The target was a DUF3052 domain-containing protein from Streptomyces, possibly just one domain of the full protein. The site was a short helical stretch with both acidic and nonpolar side chains, the aspartate-rich loop after it, and a few residues from further along the chain.

Target sequence: MAAPTKTVAQKLLIKPGTTVWATPEEHLPLIGALPVDVDVADVLSTATTGLMFAADESALHRLLDEHRDGLSGAVNFWVVYPKGNKADINRDSLRRILAEYGMRPIAQIAVDETWSALRFRMLREGEVFDADARD

Starting binder, a 90-residue minibinder: SITERIIRRIERELESLRQQFERVRAIKRPIKARLAILKEIIRRAGGGENNPPAQREFERLYAEMQRLFAINTPITVRIIELEARKRALQ

The predicted pose of the binder on its target:
Amino acid sequence: MAAPTKTVAQKLLIKPGTTVWATPEEHLPLIGALPVDVDVADVLSTATTGLMFAADESALHRLLDEHRDGLSGAVNFWVVYPKGNKADINRDSLRRILAEYGMRPIAQIAVDETWSALRFRMLREGEVFDADARD
Amino acid sequence: SITERIIRRIERELESLRQQFERVRAIKRPIKARLAILKEIIRRAGGGENNPPAQREFERLYAEMQRLFAINTPITVRIIELEARKRALQ
């Protein structure tokens, strides 16, 4: 057997005994098995981890607008999006869109062959972030 | 058109799958509520070894929650497949 690899939940930093919120919730099984004693939260503001599944920019904007009030308290927040050059959503567009909500990317992982996840946090007071610059 | 008919068929199947997902979620709701109560009971006891009946019930319901989550996995796989097909046709 090859050396053990991290599960998707581990890559997303989902810890045992914490809570996960996902929208749309029916997409949550995409990330596979959850750690022991992980509850699914009904509201983003009460969750340790938030997952937002968006296949295009209009869906992402709609979800961000709907859940805007909970974003500032999000500790471990990820947007799960499709890989590939045919989607109208990608790492660069995510960076620009999430900046409109005061957030910046801080990590990326592969979920599977088709999906990636990009982690965001709120900009800190006084922080300068150029959403159009490539890193 | 033929494409419009395919899209409408996909949308009907998606609605059915989302309803199936919701039915499982509805079954999970009271179990989740009981697990929260048991978790607090066990915390107040100082651990499950100090209240074995509560610990046993917690373990049984947690296993049931994991089983219900697994029932939803193929539903999610199918939803994602159909959503991708719909996007490809639009």
């Amino acid at each position: 057997m090859a050396a053990p690899t991290k599960t998707v939940a581990q890559k997303l930093l989902i810890k045992p005994g914490t809570t996960v919120w996902a929208t749309p919730e029916e997409h949550l099984p995409l990330i596979g098995a959850l750690p022991v004693d992980v509850d699914v939260a009904d509201v983003l503001s009460t969750a340790t981890t938030g997952l937002m599944f968006a296949a295009d920019e209009s869906a992402l904007h709609r979800l961000l607008d709907e859940h805007r009030d909970g974003l500032s308290g999000a500790v471990n927040f990820w947007v799960v999006y499709p890989k590939g050059n045919k989607a109208d959503i990608n790492r660069d567009s995510l960076r620009r869109i999430l900046a409109e909500y005061g957030m910046r990317p801080i990590a990326q992982i592969a979920v599977d062959e088709t999906w990636s996840a990009l982690r965001f946090r709120m900009l800190r007071e006084g922080e300068v972030f150029d959403a159009d610059a490539r890193d | 058109s033929i494409t419009e008919r395919i899209i409408r068929r996909i949308e009907r199947e998606l609605e059915s799958l989302r309803q199936q997902f919701e039915r499982v979620r509805a079954i999970k709701r009271p179990i989740k509520a009981r697990l929260a109560i048991l978790k607090e009971i066990i915390r107040r006891a100082g651990g499950g070894e100090n209240n074995p009946p509560a610990q046993r019930e917690f373990e049984r319901l947690y296993a049931e929650m994991q089983r219900l989550f697994a029932i939803n996995t193929p539903i999610t796989v199918r939803i994602i497949e159909l959503e991708a097909r719909k996007r490809a046709l639009q």

On the target, the helical stretch ran from E25 to I31 and the loop from G32 to D42, with A55 and W115 nearby. The binder met this surface with its first and second helices. All structures and binding effects here were model predictions, so experiments might show something different. Each mutant was made from, and compared with, the best design so far, called the incumbent.

## Mutant 1: T76G

With T76G introduced, the binder's predicted affinity held about steady. On binder helix 2, T76 had hydrogen-bonded to the backbone of target E26 and rested against H27 and P29, whereas glycine only grazed E26 and P29. The pose shifted: binder K28 gained a salt bridge to target E25, while binder F21, K39 and Y62 lost some contact. The new bridge may have offset the losses. The starting design remained the incumbent.

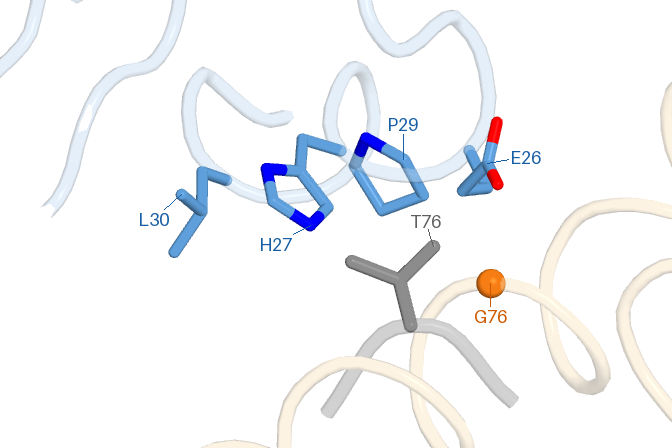
T76G near target E26, H27, P29 and L30, with the old residue in gray, the new one in orange and the target's residues in blue. In every panel, a dashed line is a polar contact in that particular model; the text counts only contacts that most of the models share.

## Mutant 2: I80W

Carrying I80W, the binder was predicted to bind far worse than the incumbent. I80, on helix 2, had nestled against target H27, L30 and W115. With tryptophan there, no reliable complex emerged, perhaps because the indole was too large for that space.

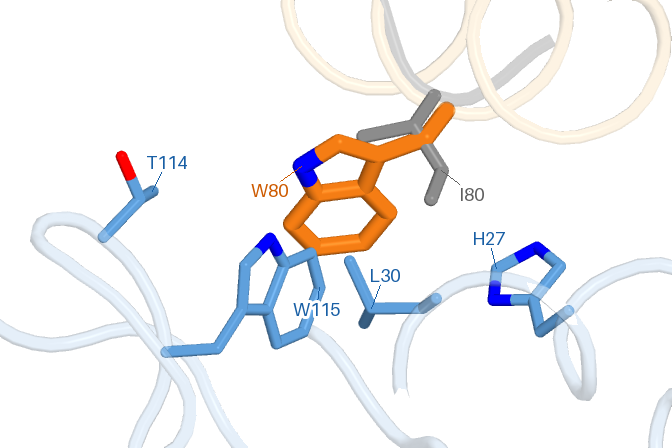
I80W laid onto the earlier design's pose, with target H27, L30, T114 and W115.

## Mutant 3: F21H

F21H seemed to hurt predicted binding badly. On helix 1, F21 had lain across target E25, E26 and P29, and the histidine mutant had no dependable placement. A phenyl ring suits proline and the methylene groups of glutamate, and the smaller, more polar imidazole probably covered them poorly.

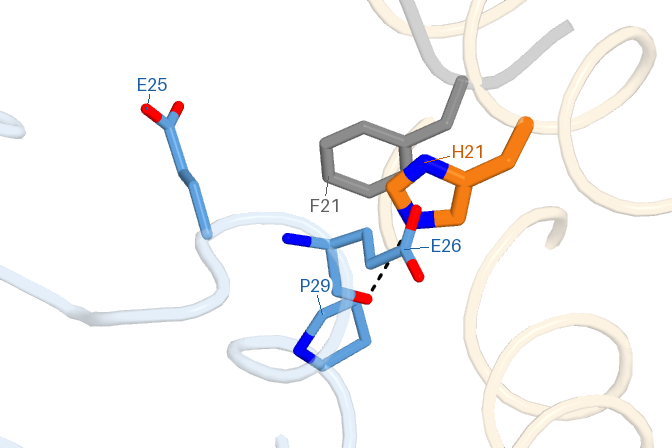
F21H beside target E25, E26 and P29.

## Mutant 4: K32M

For the K32M mutant, modelled binding was essentially no different, and the incumbent stayed. K32, on helix 1, had donated a hydrogen bond to the backbone of target V40, while methionine made no lasting contact. That bond appeared dispensable in this design.

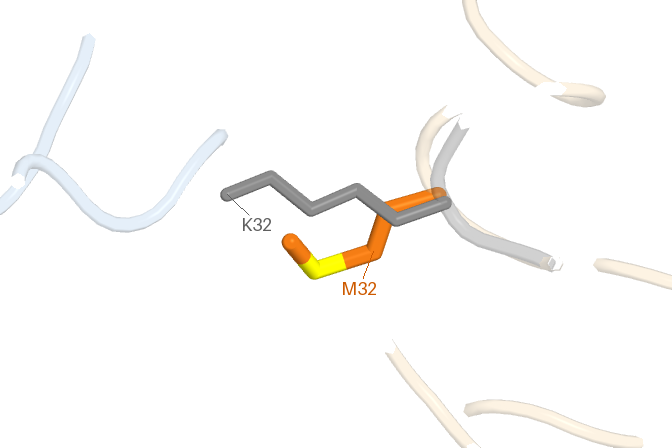
K32M with the old binder laid onto the new pose and no target residue close enough to draw.

## Mutant 5: F69L

After F69L, the modelled interface was plausibly less stable. F69, on helix 2, had covered target L28, P29, G32 and L34, where the helix gave way to the loop. Leucine reached only P29 and A33, suggesting that it filled this patch less well than the ring.

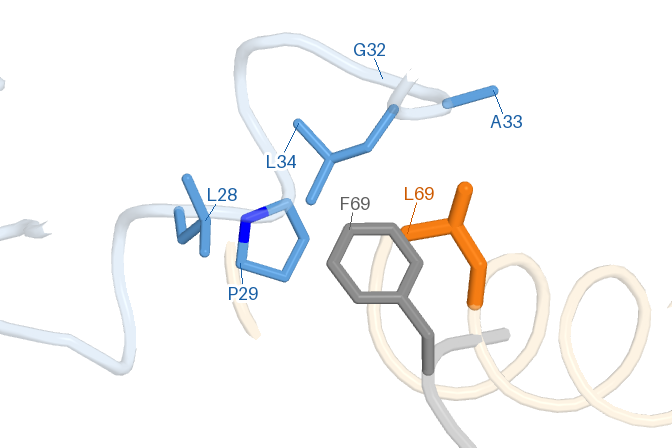
F69L with target L28, P29, G32, A33 and L34.

## Mutant 6: Y62I and F69L

Y62I and F69L, when placed in the incumbent, left predicted binding about where it was and were not kept. On helix 2, Y62 had hydrogen-bonded to the backbone of target P35 and D37 and leaned on V36 and D37. Isoleucine merely brushed V36. Binder L69 now met target G32 as well as P29 and A33, but the contacts did not clearly explain why the pair fared better than F69L alone.

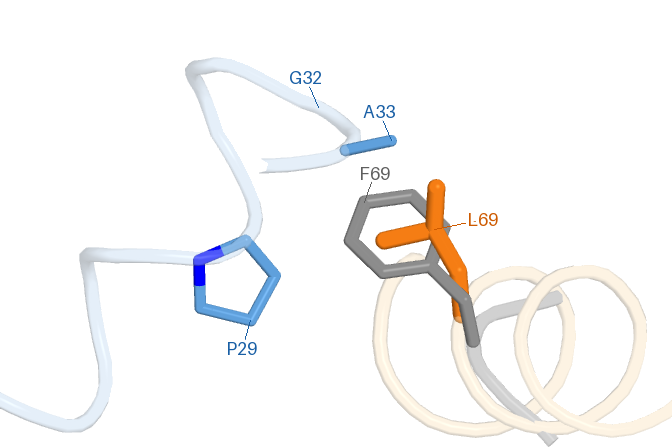
F69L with the old binder laid onto the new pose, showing target P29, G32 and A33.

## Mutant 7: I80Y

With I80Y introduced, predicted affinity fell sharply. The binder could no longer be placed with confidence, so nothing clearly replaced isoleucine's fit against target H27, L30 and W115. As with tryptophan, a bulky ring was the likely problem.

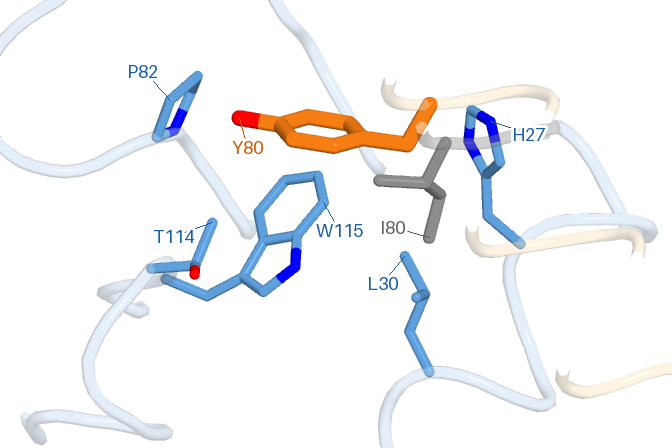
I80Y among target H27, L30, P82, T114 and W115.

## Mutant 8: F21Y and Y62K

Carrying F21Y and Y62K, the binder was expected to bind far worse than the incumbent, and its bound position was uncertain. F21Y added a hydroxyl to the ring facing target E25, E26 and P29, while Y62K removed the tyrosine that had bonded to the target loop. Neither substitution was tried alone, so either or both could have been responsible.

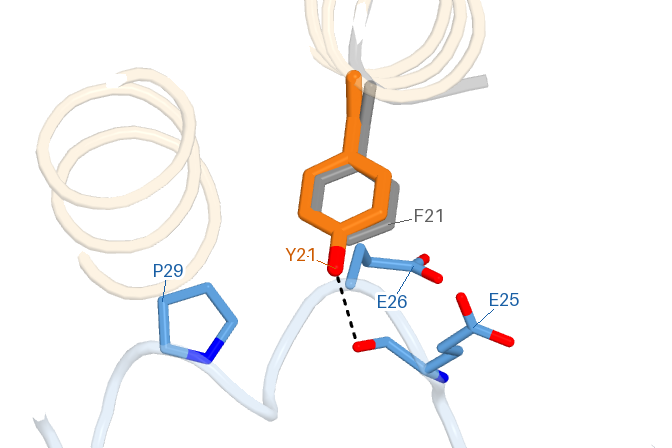
F21Y next to target E25, E26 and P29.

## Mutant 9: R25Q and N72H

Together, R25Q and N72H seemed to do severe harm to predicted binding, leaving no trustworthy pose. On helix 1, R25 had formed salt bridges with target E25 and D42, which neutral glutamine could not reproduce. On helix 2, N72 had only skimmed target P29. Lost charge pairing and crowding by histidine were both possible causes.

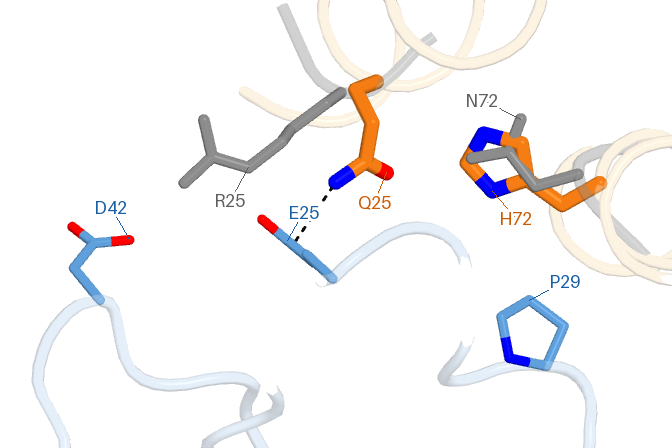
R25Q and N72H with target E25, P29 and D42.

## Mutant 10: S16R and T76G

For the S16R and T76G mutant, computed binding was much the same, so the incumbent stood. Position 16, on helix 1, made no persistent target contact as either residue. Glycine again gave up threonine's hydrogen bond and kept just a faint touch on target E26. The salt bridges from binder R18 to target E26 and binder K39 to target D37 also went, as did binder Y62's contact with target V36. The contacts did not reveal why this cost so little.

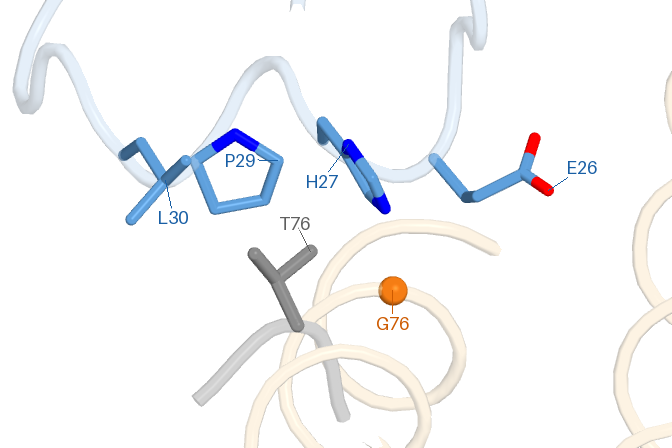
T76G alongside target E26, H27, P29 and L30.

## Mutant 11: K39M and T76H

After K39M and T76H, the predicted interface looked far less stable, with no well-defined arrangement. Methionine removed the helix 1 charge that had paired with target D37, and histidine put a ring where threonine had fitted against target E26, H27 and P29. Since both T76G mutants had tolerated losing that salt bridge, crowding at binder position 76 was a reasonable but untested suspicion.

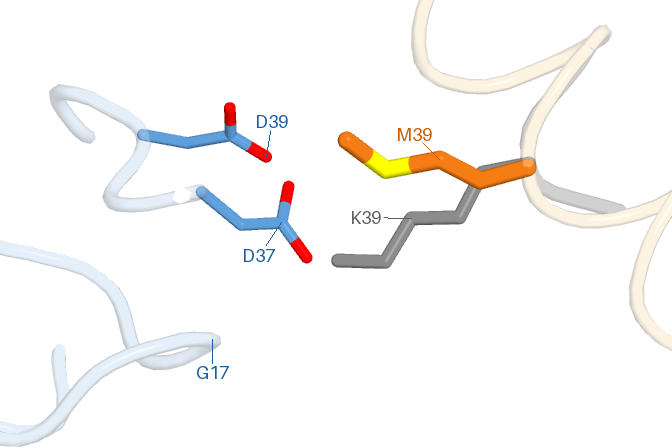
K39M laid onto the earlier design's pose, with target G17, D37 and D39.

## Mutant 12: I80F

I80F, when placed in the incumbent, shifted predicted binding very unfavorably. Isoleucine's contacts with target H27, L30 and W115 again gave way to an unreliable pose. Phenylalanine has no polar group, so size and shape seemed the best explanation for all three aromatic substitutions here.

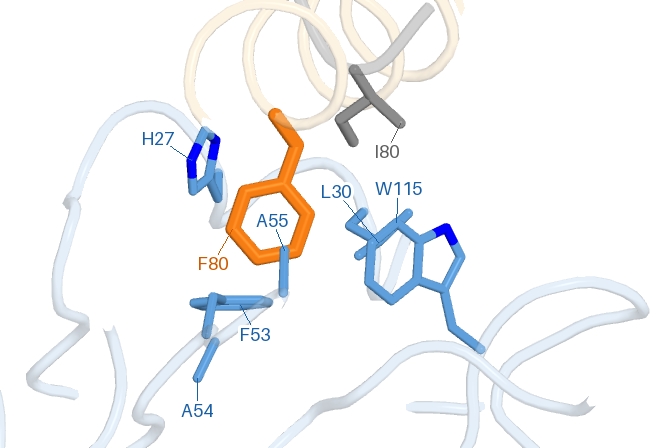
I80F with target H27, L30, F53, A54, A55 and W115.

## Mutant 13: R18F and F69Y

With R18F and F69Y introduced, predicted affinity rose greatly, and this mutant became the incumbent. On helix 1, position 18 traded a salt bridge with target E26 for ring packing against the same residue. Y69 preserved phenylalanine's contacts with target L28, P29, G32 and L34 and added a hydrogen bond to the G32 backbone. Loops often leave backbone groups free for such a hydroxyl, but the gain could not be assigned to either substitution alone.

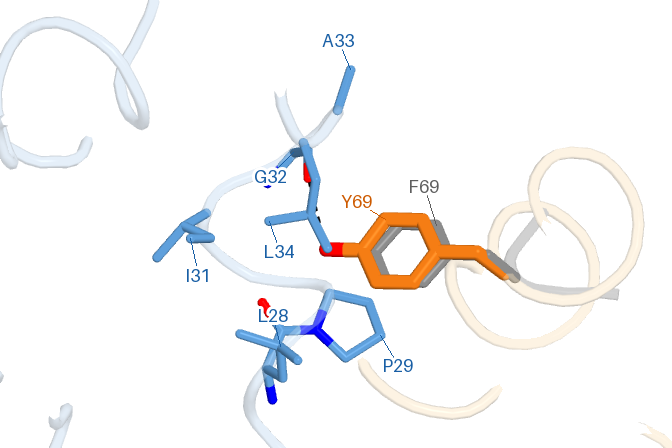
F69Y against target L28, P29, I31, G32, A33 and L34.

## Mutant 14: Y62R

Carrying Y62R, the binder was predicted to bind better than the incumbent, and the substitution was kept along with R18F and F69Y. Arginine exchanged tyrosine's hydrogen bonds to the target backbone and its V36 contact for a salt bridge with target D37, while still lying against that residue. Binder K39 lost its own bridge to D37. A long, positive side chain at position 62 plausibly suited this acidic loop, although lysine had not rescued the mutant containing F21Y.

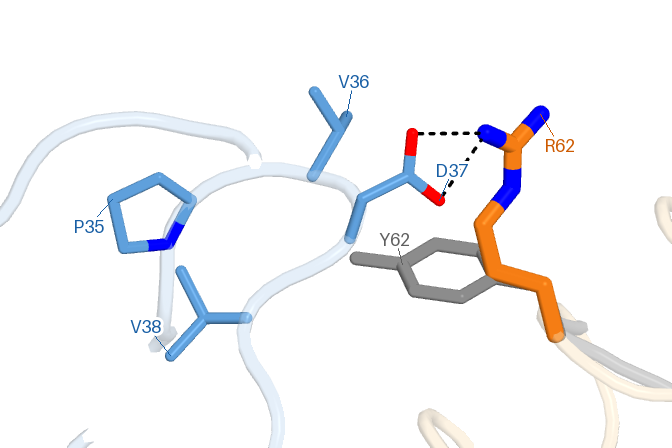
Y62R beside target P35, V36, D37 and V38.

## Mutant 15: K32L and T73N

K32L with T73N appeared to weaken predicted binding drastically, and no convincing complex formed. In the incumbent, binder K32 had made a salt bridge to target D42 as well as its bond to the V40 backbone, and leucine could make neither. T73, on helix 2, had lightly touched target P29. K32M had been tolerated, but in a design without that bridge, so the cause remained unresolved.

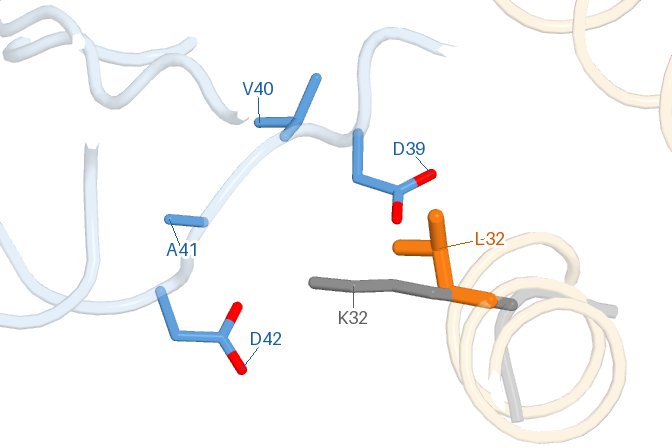
K32L laid onto the earlier design's pose, with target D39, V40, A41 and D42.

## Mutant 16: R85I

For the R85I mutant, predicted binding was about the same, and the substitution was not adopted. Neither side chain at this helix 2 position consistently reached the target, which fitted the outcome.

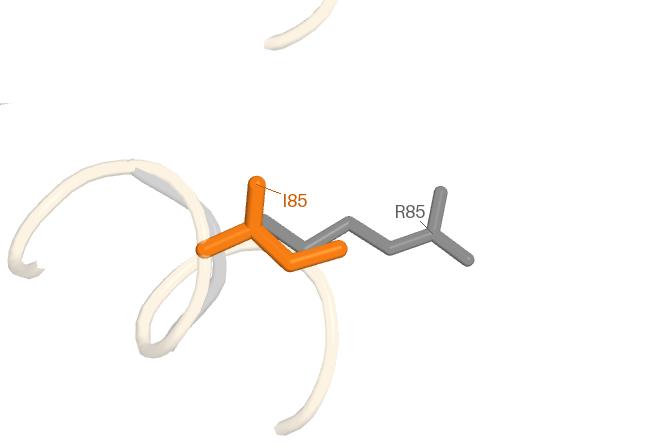
R85I, with no target residue near enough to be drawn.

## The resulting design

The best design was mutant 14, carrying R18F, Y62R and F69Y. It was predicted to bind far better than the start, with a confidently modelled interface.

Final sequence: SITERIIRRIERELESLFQQFERVRAIKRPIKARLAILKEIIRRAGGGENNPPAQREFERLRAEMQRLYAINTPITVRIIELEARKRALQ

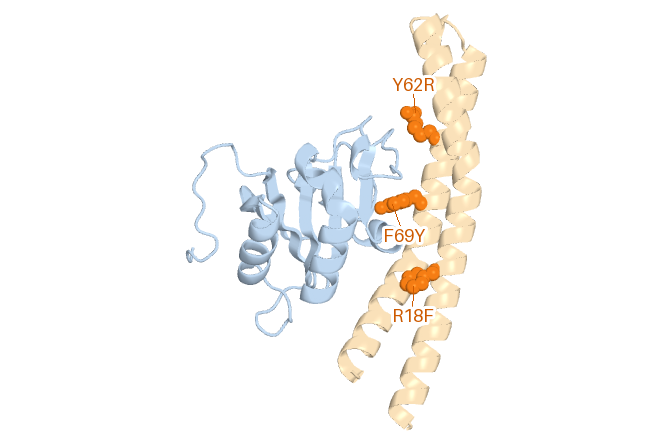
The whole final complex, with the target pale blue, the binder pale orange and the side chains changed from the start as orange spheres.

Along the target's helical stretch, the predictions favored closely fitted, largely nonpolar side chains: binder F21 over target E25, E26 and P29, and binder I80 against target H27, L30 and W115. They also favored binder F18 and Y69 as a pair, with F18 on target E26 and Y69 covering the start of the loop. In the final model, that tyrosine hydrogen-bonded to the backbone of target L28 and G32.

Around this core, the favored design met acidic residues with positive charge. Binder R62 paired with target D37, R25 with target E25 and D42, K32 with target D42, and K39 with target D39, though only R62 had its benefit isolated.

The predictions argued most clearly against aromatic rings at binder position 80 and histidine at 21, and less strongly against leucine alone at 69. The pairs F21Y/Y62K, R25Q/N72H, K39M/T76H and K32L/T73N were also strongly disfavored, whereas glycine at 76 and isoleucine at 85 were tolerated without any predicted gain.